Designing a minibinder against TsaE

The target is the tRNA threonylcarbamoyladenosine biosynthesis protein TsaE from Pseudomonadota.

Target sequence: MSQSTATRLTVSSPEAMRELGRQLGRVLLASDERAQCVALEGDLGAGKTTLVAGVLSAAGVEGPIRSPTYTLVEPYSVATHSIYHLDLYRLADPDELEPLGVRDLLVPGAILLIEWPSRAGTRLPPVDLRVEIAYLEPATAGREVSLSAGTPRGVDILAEMLR

Starting binder sequence: SEAEAQLANARRMARPVYRSYLKFFFGDPDNAEAMAALDELLSRLDVEEILGVMRTLFGLRRLGARLRQ

In silico complex, binder last:
């Protein structure tokens, strides 16, 4: 018996975090029927952007990945998918989200990867999968990554990740 | 080809971003002439240039939201 909506993993290195990201990316890229939204929680330096780099690597995007802290949204065109990396750290007010048109990005084949999702308050679109990255003690021992589903698609993503 | 597919996808991605821009600044997300003008511009751009247009539109909308407050 597993928790059908949640699981926890220990991730011992940045490369393992990137590999977890590749695993997530392969699952997300296997579906283009509807938009998929992933929220990434964790303090500065926890590994959110490393995980995103893994997702993008699965999509064939190479090179250094930087979080779009100032521009808030970074788009990627990948075959039939549109991937948007959002970093809401500098979002001054949740009401700024509507002018960005985030909800208009939620088309079939869209994948949203949202860092600092709490800054959006109640304006955040429905989140399929929430990923929380916490430091272990000591932090050099790695991270604890908690995955939780918020929608039926999130449950499917989680199930595919665990196979 | 894969390059042609990626370019077509980038063009498709830019349209809703521009429509949201038209909605925010002009209240007119379905302006056919504006959308045709966008399609004409995009026909001359490669993938990275199209993504650059999208980044600019995101930035202008954020700046515009702050200025209108």
């Amino acid at each position: 018996m597993s928790q059908s909506t949640a699981t926890r993993l220990t991730v011992s290195s940045p490369e393992a975090m990137r590999e977890l990201g590749r695993q997530l990316g392969r699952v997300l890229l296997a579906s283009d029927e509807r938009a998929q939204c992933v929220a990434l929680e964790g303090d500065l330096g926890a590994g959110k952007t490393t995980l995103v780099a893994g997702v993008l690597s699965a999509a064939g995007v190479e090179g250094p990945i930087r979080s779009p802290t100032y521009t808030l949204v970074e788009p990627y065109s990948v075959a039939t998918h549109s991937i948007y990396h959002l970093d809401l750290y500098r979002l001054a007010d949740p009401d700024e989200l509507e002018p960005l048109g985030v909800r208009d990005l939620l088309v079939p084949g869209a994948i949203l990867l949202i860092e600092w999702p709490s800054r959006a308050g109640t304006r955040l679109p429905p989140v399929d999968l929430r990923v929380e990255i916490a430091y272990l003690e000591p932090a050099t021992a790695g991270r604890e990554v908690s995955l939780s589903a918020g929608t039926p698609r999130g449950v499917d993503i989680l199930a595919e990740m665990l196979r | 080809s894969e390059a042609e597919a990626q370019l077509a996808n980038a063009r498709r991605m830019a349209r809703p971003v521009y429509r949201s821009y038209l909605k925010f600044f002009f209240g007119d997300p379905d302006n056919a002439e504006a959308m045709a003008a966008l399609d004409e511009l995009l026909s001359r751009l490669d993938v990275e240039e199209i993504l650059g247009v999208m980044r600019t539109l995101f930035g202008l909308r954020r700046l515009g939201a702050r200025l209108r407050q």

Every structure and binding outcome here comes from computation rather than experiment.

Candidate 1. The binder takes P16->V and F58->V. P16 only grazes target D104, while F58 rests against target V73. Following these mutations, predicted binding is greatly reduced, and no reliable bound arrangement emerges. Valine may be too short to replace the ring at 58, though removing proline could also reshape the first helix.

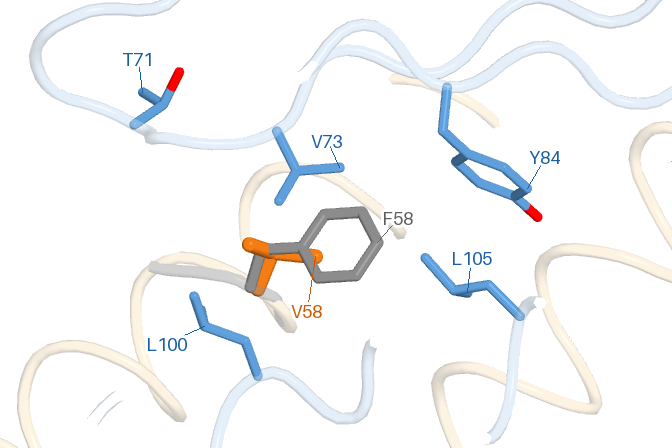
F58->V is overlaid on the earlier design's pose near target V73, Y84 and L100, with the old side chain gray, the new one orange and target residues blue. In every panel, a dashed line is a polar contact in that particular model; the description keeps to bonds found in a majority of the models.

Candidate 2. This combines M13->N, F24->M and F58->L. M13 nestles among target Y76, S77, S82 and Y84, F24 touches target P99, and F58 meets V73. The variant's predicted binding falls far short of the best design so far, with no dependable placement. Short, polar asparagine probably replaces methionine poorly, but the three effects cannot be separated.

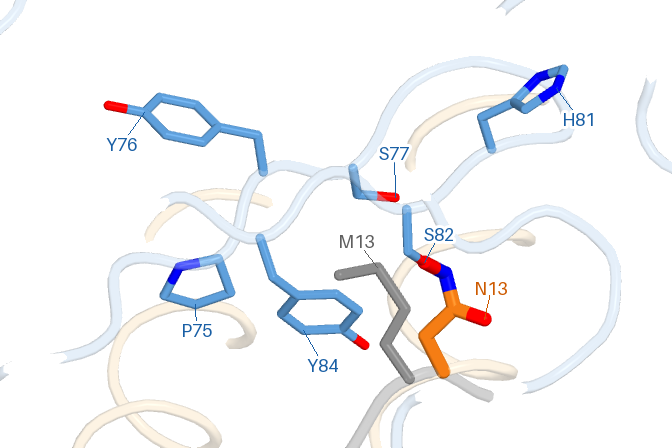
M13->N is shown with target Y76, S77, S82 and Y84.

Candidate 3. M13->L alters the same contact with target Y76, S77, S82 and Y84, and K23->Y replaces a residue with no consistent partner. With both in place, predicted binding falls sharply and the model cannot settle on a complex. Leucine is hydrophobic too, so if position 13 is responsible, methionine's slender, flexible shape may matter.

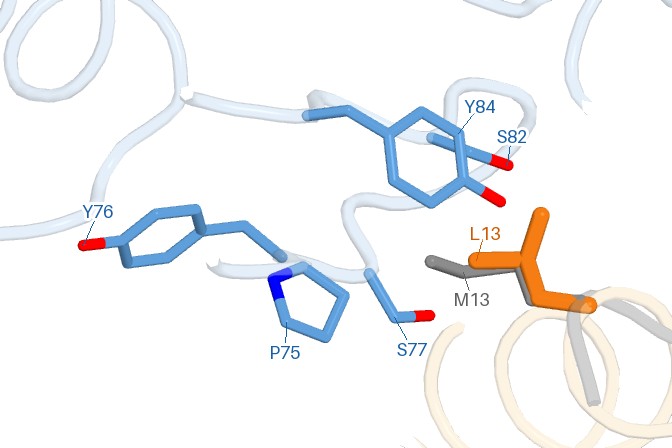
M13->L is shown with target P75, Y76, S77, S82 and Y84.

Candidate 4. R12->N changes a residue without a lasting target contact, and M13->F puts a ring where methionine meets target Y76, S77, S82 and Y84. If these are applied, binding is expected to go down. N12 still finds no steady partner. F13 keeps S82 and Y84 but trades Y76 and S77 for H81, V107, G109 and A110, and binder Q6 loses a hydrogen bond to S77. The ring seems to settle away from the strand that methionine holds.

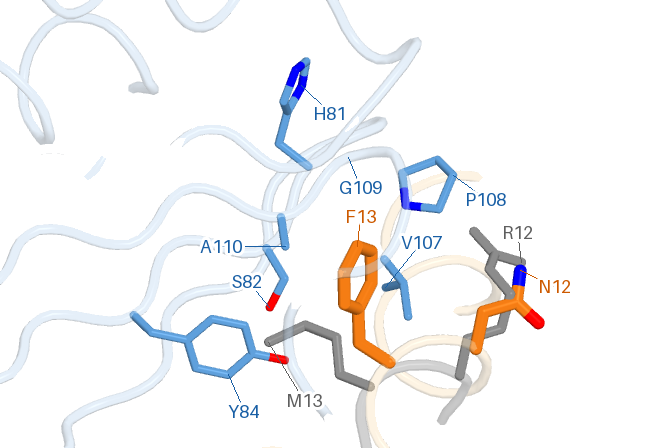
M13->F and R12->N are shown with target H81, S82, Y84, V107 and A110.

Candidate 5. The mutations are N9->D and R62->Q. N9 hydrogen-bonds to target S77 and the backbone of A79 and H81. R62 touches target L72, bonds to the backbone of Y70 and R90, and forms a salt bridge with E96. The pair weakens predicted binding. D9 merely touches A79, and Q62 lies against L72 and L100. Both positions lose their polar bonds, a likely cause; aspartate, unlike asparagine, has no side-chain hydrogen to donate.

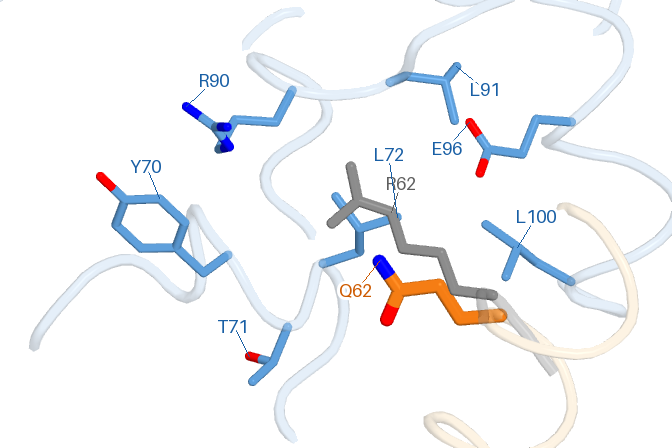
R62->Q is shown with target Y70, L72, R90, E96 and L100.

Candidate 6. M13->W enlarges the residue contacting target Y76, S77, S82 and Y84, while S20->K replaces a serine hydrogen-bonded to target D104. Following these mutations, predicted binding is much reduced, leaving no trustworthy complex. Lysine could in principle pair with D104, but either long side chain may be hard to accommodate.

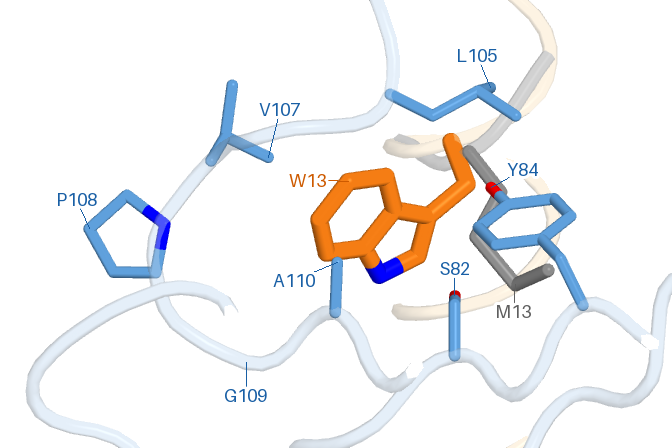
M13->W is shown with target S82, Y84, L105 and V107.

Candidate 7. M13->F, at the site beside target Y76 and Y84, now comes with F24->Y, whose original ring touches target P99. This variant underperforms the best design so far in predicted binding. Y24 keeps the P99 contact, while F13 again leaves Y76 and S77 for the region around V107. Seeing the same shift with two different companion mutations suggests that phenylalanine is the liability.

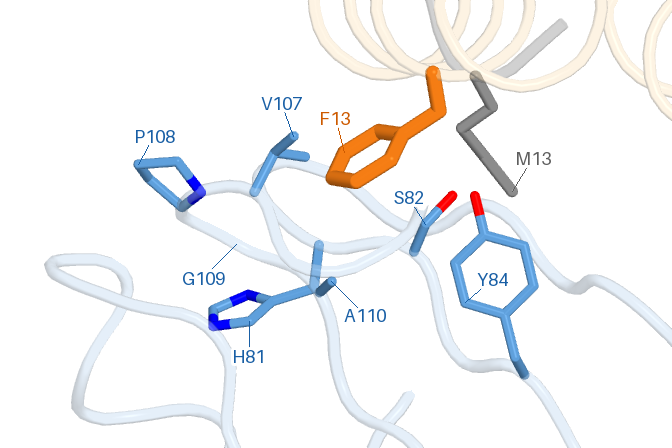
M13->F is shown with target H81, S82, Y84, V107 and G109.

Candidate 8. The binder takes Q6->H and M54->I. Q6 touches and hydrogen-bonds to target S77, and M54 lies against target P75 and Y84. With these in place, predicted binding stays about level, and the starting design remains the best so far. H6 keeps the bond from its backbone to S77, touches V78 and A79, and bonds to the A79 backbone. I54 retains only P75, while binder F58 picks up Y84. Gains and losses may cancel.

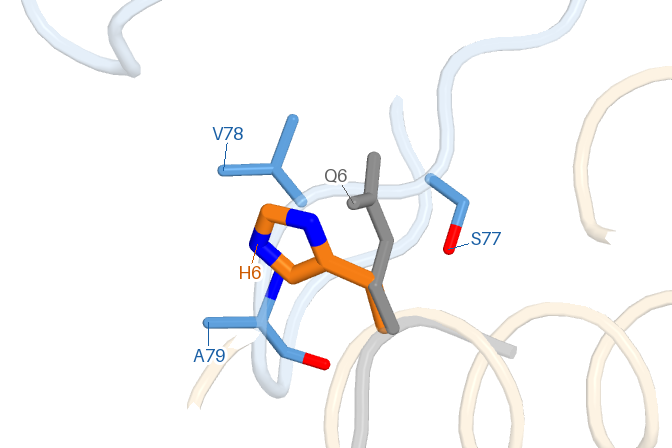
Q6->H is shown with target S77, V78 and A79.

Candidate 9. L51->A and M54->Y change two residues that cover target P75, with M54 also reaching Y84. If both are applied, binding is expected to drop steeply. No convincing complex forms. Alanine probably uncovers part of the proline, while tyrosine may crowd it.

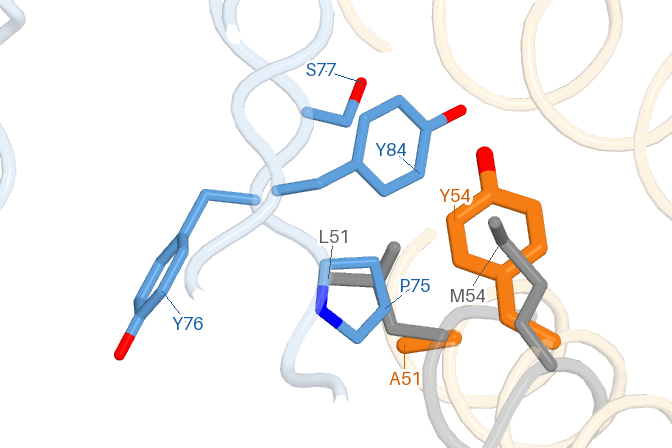
M54->Y and L51->A are shown with target P75, Y76, S77 and Y84.

Candidate 10. R12->F replaces a residue with no regular partner, and L51->D replaces the leucine against target P75. Together they greatly weaken predicted binding, and the binder's placement becomes uncertain. A charged carboxylate is costly to bury against a nonpolar proline ring, which makes D51 the likelier cause.

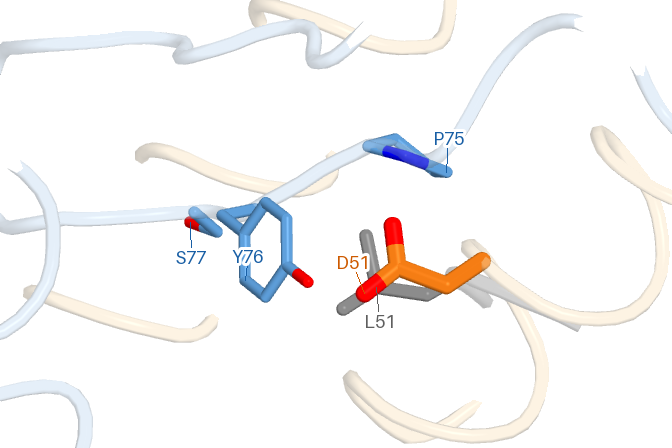
L51->D is overlaid on the earlier design's pose near target P75, Y76 and S77.

Candidate 11. This combines N9->W, F58->L and R61->L. N9 bonds to target S77, A79 and H81, F58 touches V73, and R61 lies along target P99 and L100, bonding to their backbone. Following these mutations, predicted binding is severely reduced, with no credible docked structure. Bulky tryptophan is unlikely to reproduce asparagine's hydrogen bonds, although its effect is not isolated.

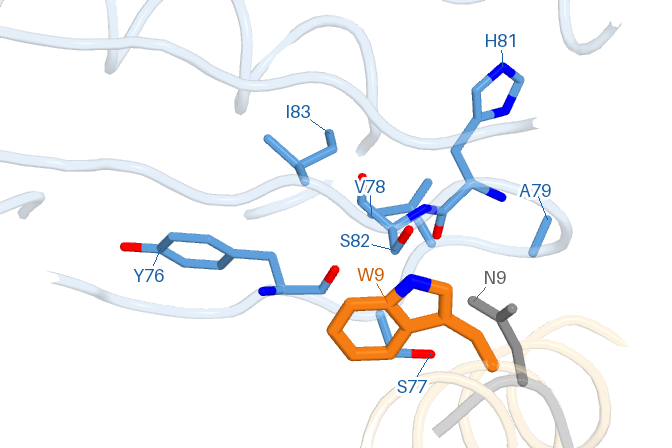
N9->W is overlaid on the earlier design's pose near target S77, A79 and H81.

Candidate 12. The mutations are A10->V and R55->E. The backbone of A10 bonds to target S77, while R55 touches target E74 and P75 and forms a salt bridge with E74. The variant's predicted binding trails the best design so far by a wide margin, and no clear binding mode appears. Glutamate plausibly turns attraction to E74 into repulsion, and valine may hinder the close approach to S77.

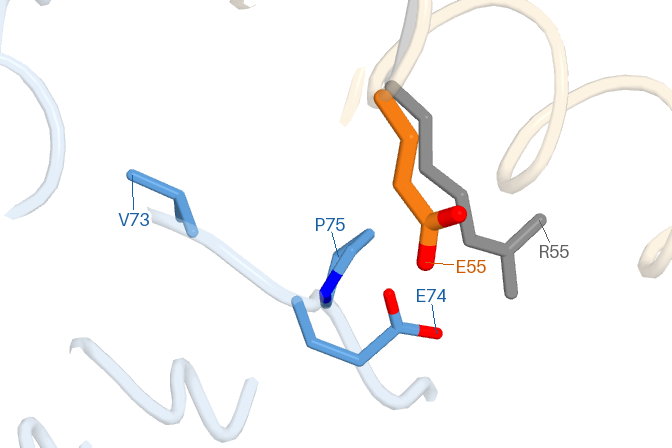
R55->E is overlaid on the earlier design's pose near target V73, E74 and P75.

Candidate 13. R61->E and R62->H replace neighboring arginines. R61 contacts target P99 and L100, and R62 engages target Y70, L72, R90 and E96. With both in place, predicted binding rises, making this the best design so far, and both carry forward. E61 still lies against P99 and L100, without the backbone bonds. H62 touches L72 and hydrogen-bonds to E96. Binder F58 gains L100, A65 gains E96 and R66 bonds to the R90 backbone, although S20 loses its bond to D104. Shorter side chains may let this helix sit more snugly while keeping a polar link to E96.

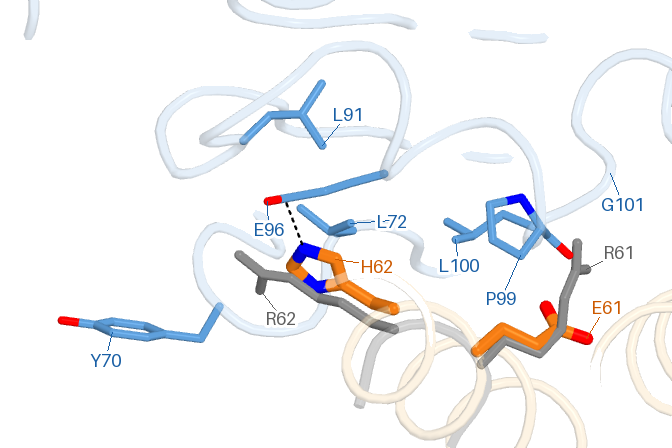
R62->H and R61->E are shown with target L72, E96, P99 and L100.

Candidate 14. The new best design takes N9->L and S20->Y. N9 bonds to target S77, A79 and H81, while S20 only brushes target P99, L100, G101 and D104. If these are applied, binding is expected to go down heavily. The model finds no reliable fit. Leucine cannot make asparagine's side-chain hydrogen bonds, and tyrosine may need more room than position 20 offers.

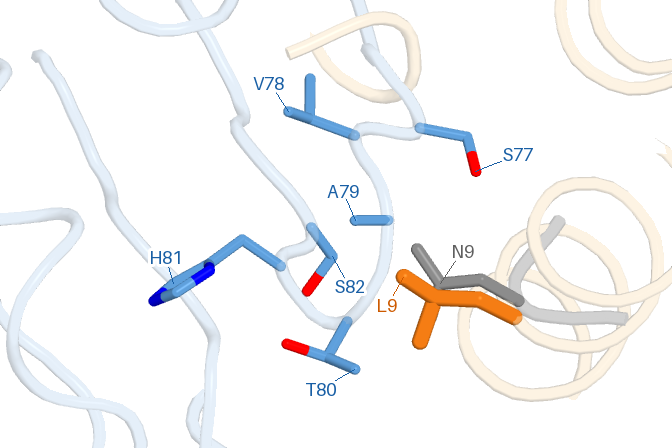
N9->L is overlaid on the earlier design's pose near target S77, A79 and H81.

Candidate 15. This combines F58->L, E61->L and Q69->R. F58 touches target V73, L100 and L105, E61 rests on P99 and L100, and Q69 skims target D93, D95 and E96. The trio strengthens predicted binding, and all three carry forward. L58 keeps V73 and L100, L61 covers P99 and L100, and R69 touches D93 and forms a salt bridge with E96. Leucine at 61 plausibly suits its nonpolar partners, as arginine suits the acidic patch. Both leucines also appear in candidate 11, which points toward N9->W as the problem there, though the backgrounds differ.

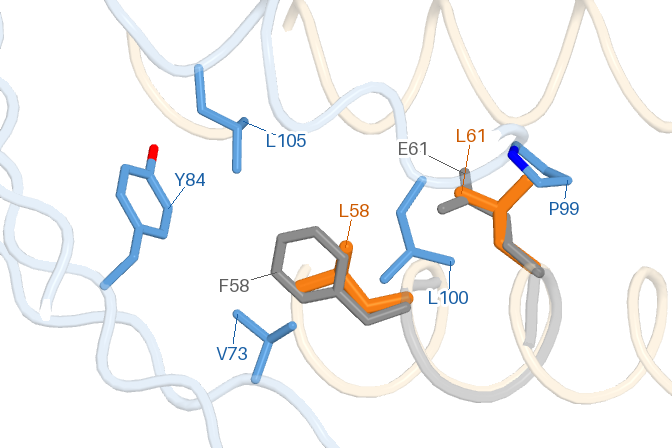
F58->L and E61->L are shown with target V73, P99, L100 and L105.

Candidate 16. L58->F restores the ring where leucine touches target V73 and L100, and L61->I reshapes the side chain on P99 and L100. Following these mutations, predicted binding is enhanced, and both are kept. F58 contacts V73 and L105, and I61 keeps P99 and L100. The ring's longer reach may help, but the similar contacts do not clearly explain the gain.

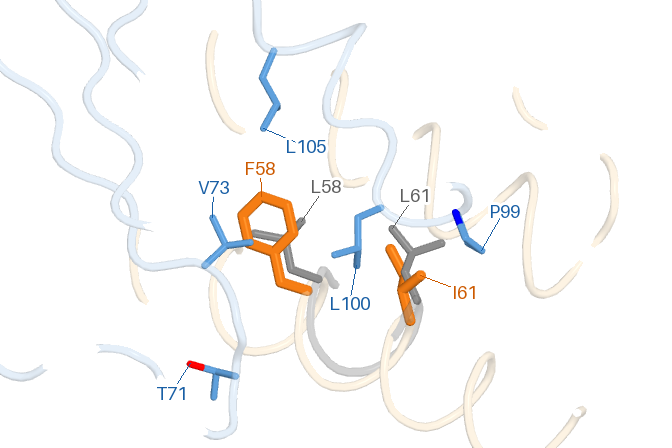
L58->F and L61->I are shown with target V73, P99, L100 and L105.

Candidate 16 is the best design overall, with a confidently modelled interface and far better predicted binding than the start. Its net mutations are R61->I, R62->H and Q69->R.

Final binder sequence: SEAEAQLANARRMARPVYRSYLKFFFGDPDNAEAMAALDELLSRLDVEEILGVMRTLFGLIHLGARLRR

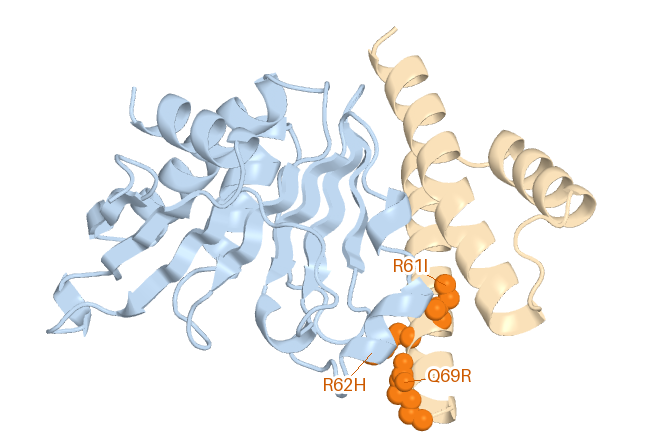
The whole final complex is shown with the target pale blue, the binder pale orange and side chains that differ from the start as orange spheres.

The predictions favor a binder that holds the target's strand around S77 with its first helix and covers the neighboring hydrophobic and acidic patches with its third. On the first helix, they favor hydrogen bonding from binder positions 6, 9 and 10, especially asparagine at 9, along with methionine at 13 against target Y76 and Y84 and a ring at 24 against P99. On the third, they favor medium-sized nonpolar residues at 51 and 54 over target P75, phenylalanine or leucine at 58 against V73, and isoleucine or leucine at 61 over P99 and L100. The target's acids are best met by arginine at binder position 55 for E74, and by histidine at 62 and arginines at 66 and 69 around E96. Because the mutations come in groups, the warnings are inferences: avoid replacing N9 or M13, placing large side chains at 20, shrinking the cover over P75, or putting acids at 51 and 55.